Client: The target is a PepSY domain-containing protein from Bryobacterales: MDSGSISPVVTSLAASAANSPKPSERMTEHRELIQAVRALNGAEVFGQDEELTFQLDRDTHRPVLRIVDRKTGEVLKQVPPESVLRWARRLNTP

The starting antibody Fv, numbered sequentially along each chain, is: VH: EVQLVESGGGLVQPGGSLRLSCAASGFDIDDYIMNWVRQAPGKGLEWVSWIIPLLNYTYYADSVKGRFTISRDNAKNSLSLQMNSLRDEDTAVYYCARESSDSDEGDLDVWGQGTTVTVSS VL: DIQMTQSPSSVSASVGDRVTITCRASQGIGNYLAWYQQKPGKAPKFLIYAASSLQSGVPSRFSGSGSGTDFTLTISSLQPEDFATYYCLQLFYRSLTFGGGTKVEIK

A model of the two together, with the target as the first chain:
């Protein structure tokens, strides 16, 4: 696992170290959450200047979700995964 | 000791305005979807509006759309419902309710005791 | 918006009776259904989420079932404190919808 999971610019699905699931297995485990991030950013609920980013913590392999400033990369707030899932479902219901 | 307390109800004439408040304690409203629900005398429950306070993103029942505005009060762990152009059918007990974050399916797990709005000539 | 049709509108029952309340959605809502109990002059009390999951502290005589459009709340042996009005709520769509309520009265 390596450095590919570090940056907001790298929103792709990334992975990590010994005793952890393979990258494809971690992506499968988090598919719903990643889809939620994409839906929320696509709906621009954070406006033009902010976005939600998805990363895995290098040590714990848990999802880390942050609202960041698009231009500066400044982390504005960290949000729980369950909130992101609920927001996405609520905003995308038929 | 999670608690919601509504205030601001009262008697108002048709066409008038009223602002309700909901104060939350024991939890941060930015972590939840918050709802207003009303109940007219002798009638069932009717959902009015929700807000995702962290996002300031809102949605309304068709019956109140354009007349009511749900909002978060600046950093006070509370929310408001501004009600304009009130009608007789808006007479109800108004409840503030927290939407649980424990599951994706949701539920309204914490309710206030309500505040009464009476719209009458 | 969808309609939630709850039946019966009222039921007279005795302590110990089995009471069944139904809720029908006009469109599929998966398992995005909650049940509430309300006594006069009180705020609603949360009972069941996800159609069948019992909230902590709710007596096991309450149970929920169903998915899609047809849902049931069952009280297996009615107790004196269960005389109340019961509501279903769908949370699948952006607009939330309560059923019309079922008043459970003492016979």
């Amino acid at each position: 696992m390596d450095s590919g999971s570090i940056s907001p610019v790298v929103t792709s699905l990334a992975a990590s170290a010994a005793n952890s699931p393979k990258p494809s297995e971690r992506m499968t485990e988090h598919r719903e959450l990643i889809q939620a991030v994409r839906a929320l950013n696509g709906a621009e609920v954070f406006g033009q200047d902010e976005e939600l980013t998805f990363q895995l913590d290098r040590d714990t392999h848990r999802p880390v979700l942050r609202i960041v400033d698009r231009k500066t990369g400044e982390v504005l707030k960290q949000v729980p995964p369950e909130s992101v899932l609920r927001w996405a479902r609520r905003l995308n219901t038929p | 000791e999670v608690q919601l307390v509504e205030s601001g109800g009262g008697l108002v004439q048709p066409g008038g305005s009223l602002r309700l408040s909901c104060a939350a304690s024991g939890f941060d409203i930015d972590d939840y979807i918050m709802n207003w629900v009303r109940q007219a005398p002798g009638k069932g429950l009717e959902w009015v509006s929700w807000i995702i306070p962290l996002l300031n993103y809102t949605y309304y029942a068709d019956s109140v759309k354009g007349r009511f505005t749900i909002s978060r009060d600046n950093a006070k762990n509370s929310l408001s419902l501004q009600m304009n152009s009130l009608r007789d059918e808006d007479t109800a007990v108004y409840y503030c309710a927290r939407e649980s974050s424990d599951s994706d399916e949701g539920d309204l797990d914490v309710w206030g005791q309500g505040t009464t709005v009476t719209v009458s000539s | 918006d969808i309609q939630m049709t709850q039946s019966p509108s009222s039921v007279s029952a005795s302590v110990g009776d089995r009471v069944t309340i139904t809720c029908r959605a006009s469109q599929g809502i998966g398992n995005y259904l909650a049940w509430y109990q309300q006594k006069p002059g009180k705020a609603p009390k949360f009972l069941i989420y996800a159609a069948s999951s019992l909230q902590s502290g709710v007596p096991s005589r309450f149970s929920g079932s169903g998915s899609g459009t047809d849902f049931t709340l069952t009280i297996s042996s009615l107790q004196p404190e269960d005389f109340a009005t019961y509501y279903c709520l769908q949370l699948f769509y952006r607009s939330l919808t309560f059923g019309g309520g079922t008043k459970v009265e003492i016979k």

Consultant: Every structure and outcome here is a computed prediction, not a measurement.

Client: The first step is heavy-chain I52F + light-chain R94V. Ile52 rests against target Trp87, while Arg94 hydrogen-bonds to target Leu91 and Thr93. Does the pair tend to improve or spoil binding?

Consultant: It tends to spoil predicted binding, so the starting design remains the incumbent. No reliable pose emerges to show which substitution is responsible.

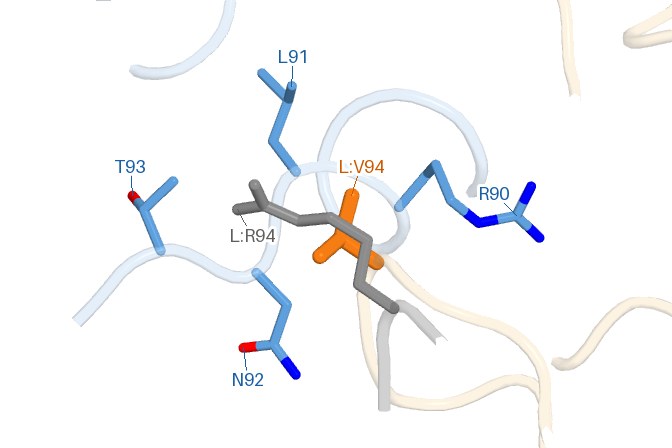
Light-chain R94V near target Leu91 and Thr93, with the old side chain gray, the new one orange and target residues blue. Throughout, dashed lines are the polar contacts of just the one model drawn; a bond that most other predictions lack is treated as absent in the text.

Client: Heavy-chain Glu99 forms salt bridges with target Arg86 and Arg90. In what direction would heavy-chain E99I + light-chain R94E move binding?

Consultant: Sharply downward, in the prediction. The pose is uncertain, but removing an acid from between two arginines is plausibly costly. Replacing Arg94 may contribute too.

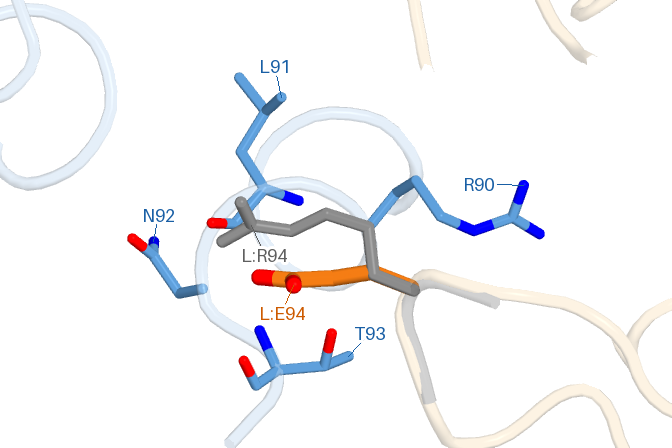
Light-chain R94E, laid onto the earlier design's pose, near target Leu91 and Thr93.

Client: Heavy-chain Ser103 has a backbone hydrogen bond with target Arg86. Is S103E harmful or helpful?

Consultant: Neither, as modelled, so it is not kept. Glutamate touches target Leu85 instead. It forms no salt bridge, which may be why the added charge brings nothing.

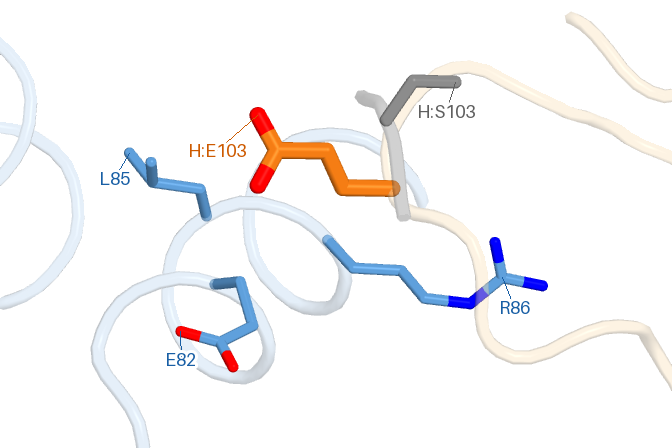
Heavy-chain S103E with target Glu82, Leu85 and Arg86.

Client: Heavy-chain Ile33 lies against target Arg86 and Arg90. How's binding affected by heavy-chain I33R + S103W?

Consultant: Very negatively, by prediction, with no dependable pose. Arginine could repel those target arginines, and tryptophan could crowd its surroundings, but the effects are not separated.

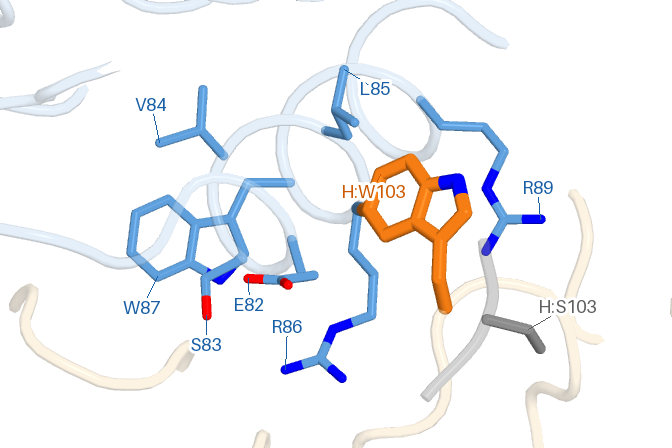
Heavy-chain S103W with target Glu82, Leu85, Arg86 and Arg89.

Client: Does heavy-chain I52M alone, at the contact with target Trp87, make the binder stickier?

Consultant: No, it is predicted to be about equally sticky, and isoleucine stays. Methionine reaches target Val45, Trp87, Arg90 and Leu91, but heavy-chain Leu54 and Leu55 lose Trp87. The packing seems redistributed rather than strengthened.

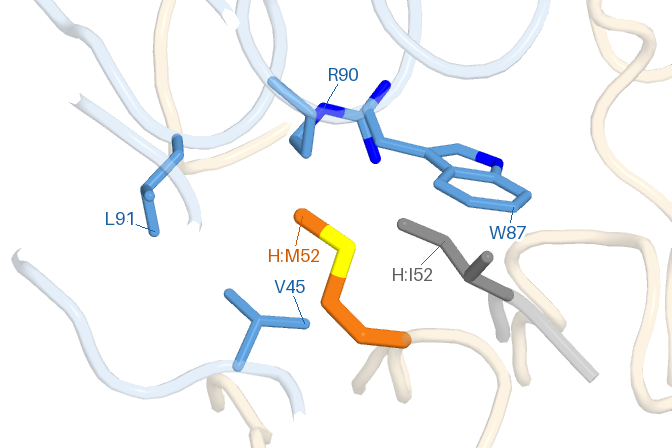
Heavy-chain I52M with target Val45, Trp87, Arg90 and Leu91.

Client: Light-chain Leu96 only grazes target Arg90. If heavy-chain I52G + light-chain L96I were the only difference from the incumbent, would binding remain the same?

Consultant: No, it would be expected to decrease. The pose is unresolved, though glycine removes the side chain that meets target Trp87 and may loosen CDR-H2. The share due to L96I is unknown.

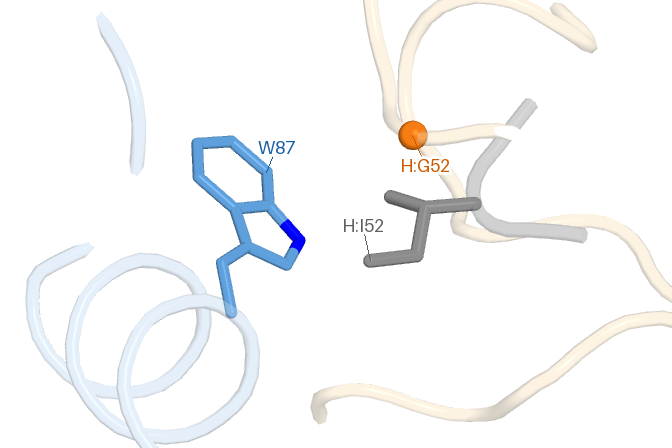
Heavy-chain I52G beside target Trp87.

Client: Light-chain Tyr93 leans on target Pro94. Does heavy-chain I52W + light-chain Y93F tend to improve or spoil binding?

Consultant: It tends to spoil modelled binding, again without a trustworthy pose. A rigid ring may fit poorly at 52 where flexible methionine is tolerated, although both aromatic replacements come with a second substitution.

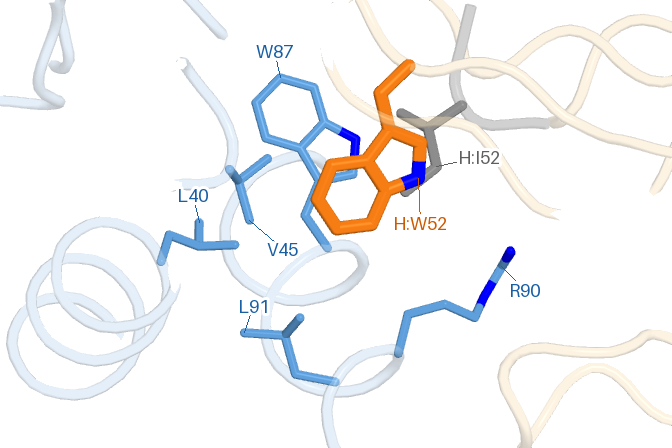
Heavy-chain I52W with target Val45, Trp87, Arg90 and Leu91.

Client: Heavy-chain Leu54 touches target Lys77 and Trp87. Which way, if any, would heavy-chain L54E + S103Q move binding?

Consultant: Predicted binding stays put, as does the incumbent. The pose shifts, and Glu54 keeps both contacts while adding a salt bridge to Lys77. Gln103 finds no steady partner. The bridge may merely repay the cost of stripping water from the charges.

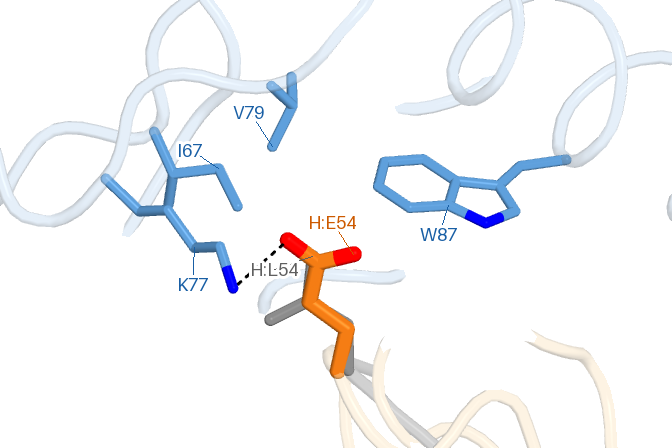
Heavy-chain L54E with target Ile67, Lys77, Val79 and Trp87.

Client: Heavy-chain Tyr57, in CDR-H2, sits against target Leu91. Is Y57L harmful or helpful?

Consultant: Helpful, the prediction says, and this becomes the incumbent. Leucine still meets target Leu91. Light-chain Tyr32 gains a hydrogen bond to target Arg89, while some backbone bonds to target Arg86 and Arg89 disappear. A smaller hydrophobic side chain may let the loops settle, but the contacts do not clearly explain the gain.

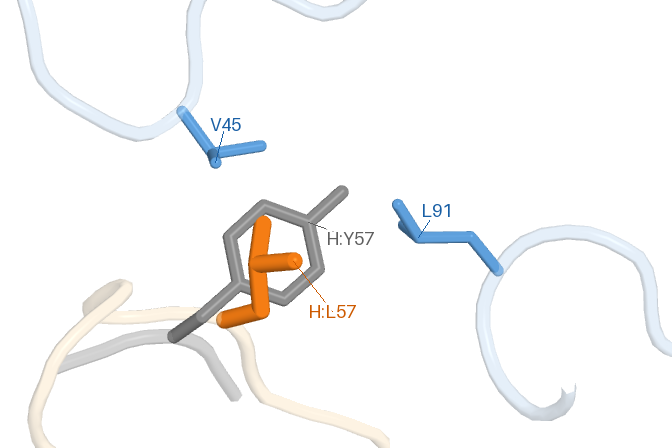
Heavy-chain Y57L with target Val45 and Leu91.

Client: Light-chain Tyr93 touches target Pro94, and light-chain Arg94 now bonds to the backbone of target Leu91 and Thr93. How's binding affected by Y93H + R94A?

Consultant: Negatively, as computed. His93 keeps the proline contact, but Ala94 only brushes the target's tail, and heavy-chain Leu57 loses target Leu91. The missing arginine hydrogen bonds are the likelier cause, though not an isolated one.

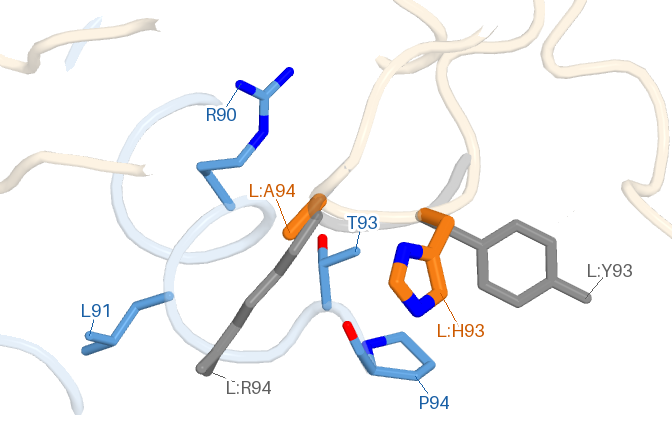
Light-chain Y93H + R94A with target Leu91, Thr93 and Pro94.

Client: Heavy-chain Ser101, in CDR-H3, contacts target Glu82 and Arg86. Does S101N make the binder stickier?

Consultant: No, about equally sticky in the model, so serine stays. Asparagine keeps those contacts and hydrogen-bonds to target Ser83, perhaps just replacing a bond to water.

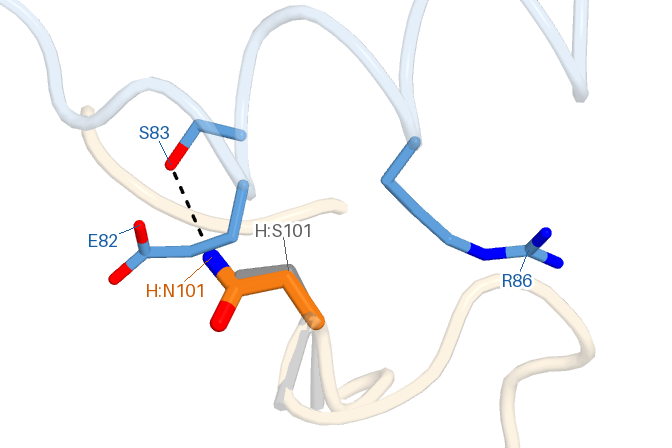
Heavy-chain S101N with target Glu82, Ser83 and Arg86.

Client: Heavy-chain Leu55 nestles against target Val45, Phe46 and Trp87. With L55M as the only difference, would binding remain the same?

Consultant: No, it is predicted to decrease greatly. Methionine keeps Val45 and Phe46 but loses Trp87, and heavy-chain Asp31 lets go of target Pro80 and Ser83. A slender, flexible side chain may brace this hydrophobic patch less well than a broader one.

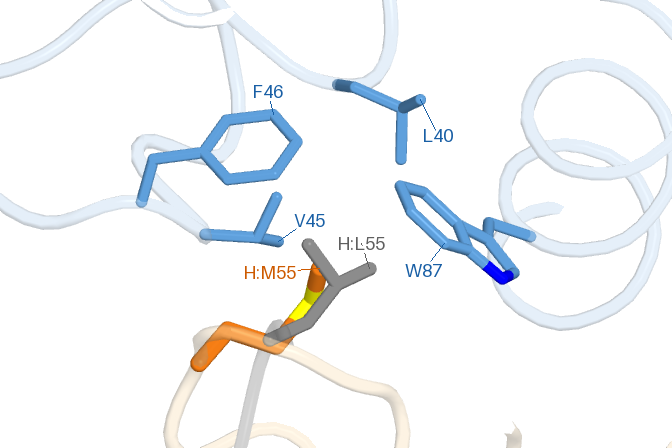
Heavy-chain L55M with target Val45, Phe46 and Trp87.

Client: Light-chain Phe92 has a backbone hydrogen bond with target Arg89 and, like neighbouring Tyr93, touches target Pro94. Does F92Y + Y93S tend to improve or spoil binding?

Consultant: It tends to improve predicted binding, and both substitutions are carried forward. The new residues only skim the target, while light-chain Arg94 gains packing against target Leu91. CDR-L3 may be seating that arginine better, but the contacts offer little explanation, and neither substitution can be credited alone.

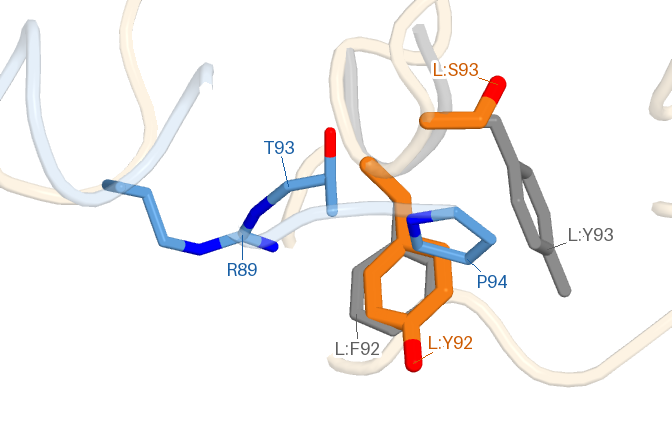
Light-chain F92Y + Y93S with target Arg89, Thr93 and Pro94.

Client: Heavy-chain Ile33, in CDR-H1, now lies against target Trp87 and Arg90. In what direction would I33W move binding?

Consultant: Far downward, by prediction. Tryptophan touches the same residues, but heavy-chain Asp28 loses its salt bridge to target Lys77, and heavy-chain Asp30 and Asp31 lose contacts too. The bulk probably displaces the loop.

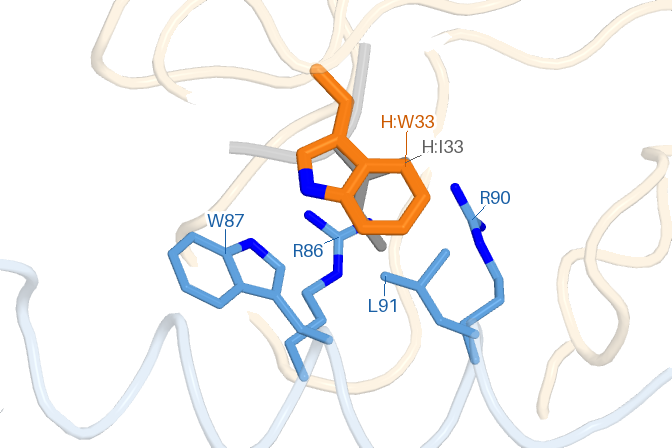
Heavy-chain I33W with target Arg86, Trp87 and Arg90.

Client: Heavy-chain Glu105 scarcely reaches target Arg86, while light-chain Arg94 holds target Leu91 and Thr93. Is heavy-chain E105R + light-chain R94K harmful or helpful?

Consultant: Neither, as modelled, so the incumbent stands. Arg105 remains peripheral, and Lys94 keeps the bond to the Thr93 backbone but loses Leu91. A long, positive hydrogen-bond donor may be enough at 94.

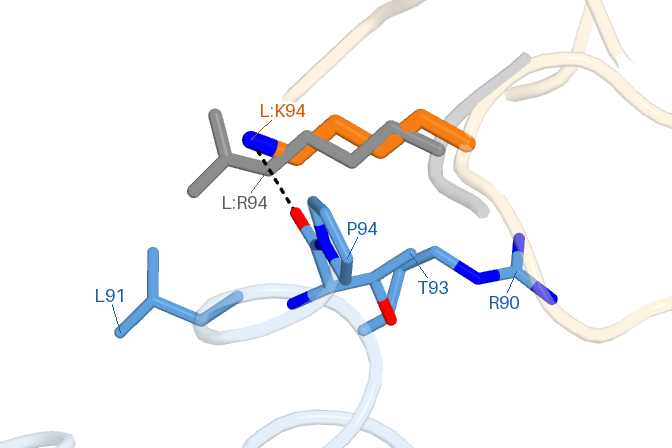
Light-chain R94K with target Leu91, Thr93 and Pro94.

Client: Heavy-chain Leu55 still meets target Val45, Phe46 and Trp87, and light-chain Leu96 hardly contacts target Arg90. Does L55F + L96F make the binder stickier?

Consultant: Yes, it is predicted to be stickier, and both are kept. Phe55 retains the whole patch, including the Trp87 contact that methionine loses, while Phe96 packs against Arg90. Heavy-chain Ile52 and Leu54 gain contacts, though heavy-chain Leu57 loses its own. Aromatic rings suit both hydrophobic patches and arginine's flat charged group, so either substitution could account for the gain.

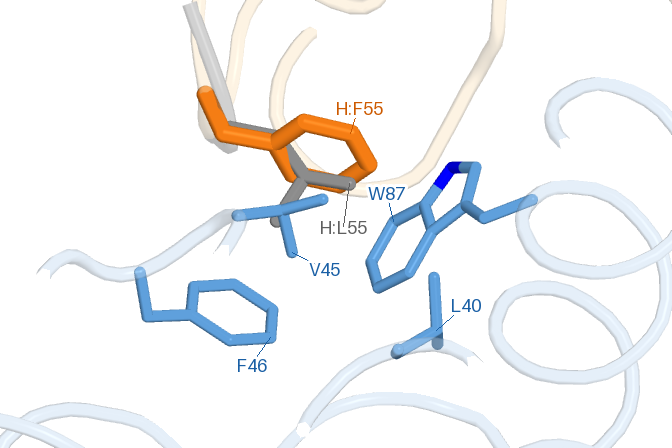
Heavy-chain L55F with target Leu40, Val45, Phe46 and Trp87.

Client: Which design is best overall?

Consultant: The one with heavy-chain L55F + Y57L and light-chain F92Y + Y93S + L96F. Its interface is confidently modelled, and it is predicted to bind far better than the start: VH: EVQLVESGGGLVQPGGSLRLSCAASGFDIDDYIMNWVRQAPGKGLEWVSWIIPLFNLTYYADSVKGRFTISRDNAKNSLSLQMNSLRDEDTAVYYCARESSDSDEGDLDVWGQGTTVTVSS VL: DIQMTQSPSSVSASVGDRVTITCRASQGIGNYLAWYQQKPGKAPKFLIYAASSLQSGVPSRFSGSGSGTDFTLTISSLQPEDFATYYCLQLYSRSFTFGGGTKVEIK

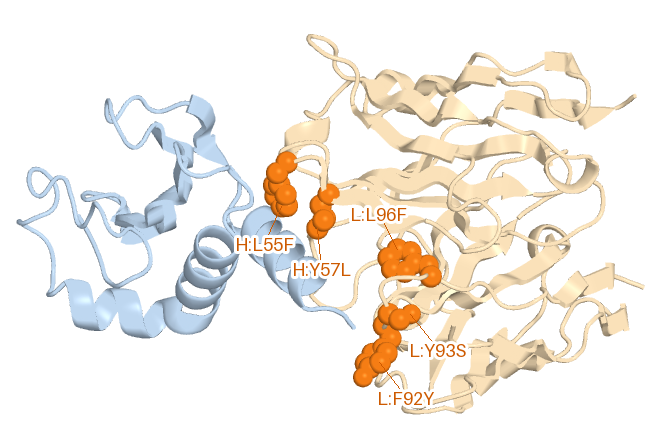
The final complex, with the target pale blue, the binder pale orange and side chains that differ from the start as orange spheres.

Client: What does this target want from a binder?

Consultant: The predictions favor well-fitted hydrophobic side chains over target Val45, Phe46 and Trp87. On the heavy chain, that means isoleucine at 33, isoleucine or methionine at 52, and phenylalanine or leucine at 55.

They also favor acids facing the target's positive charges: heavy-chain Glu99 at Arg86 and Arg90, Asp104 at Arg89, and Asp28 and Asp31 at Lys77. Aromatics add packing, with heavy-chain Trp50 and light-chain Phe96 on target Arg90, and light-chain Tyr32 on target Arg89. Arginine or lysine at light-chain 94 holds the backbone of the target's tail.

The clearest things to avoid are tryptophan at heavy-chain 33 and methionine at heavy-chain 55. Paired substitutions argue, less firmly, against arginine at heavy-chain 33, glycine or aromatics at heavy-chain 52, removing heavy-chain Glu99, and short or acidic residues at light-chain 94. Added polar contacts at heavy-chain 54 and 101 bring no evident predicted gain.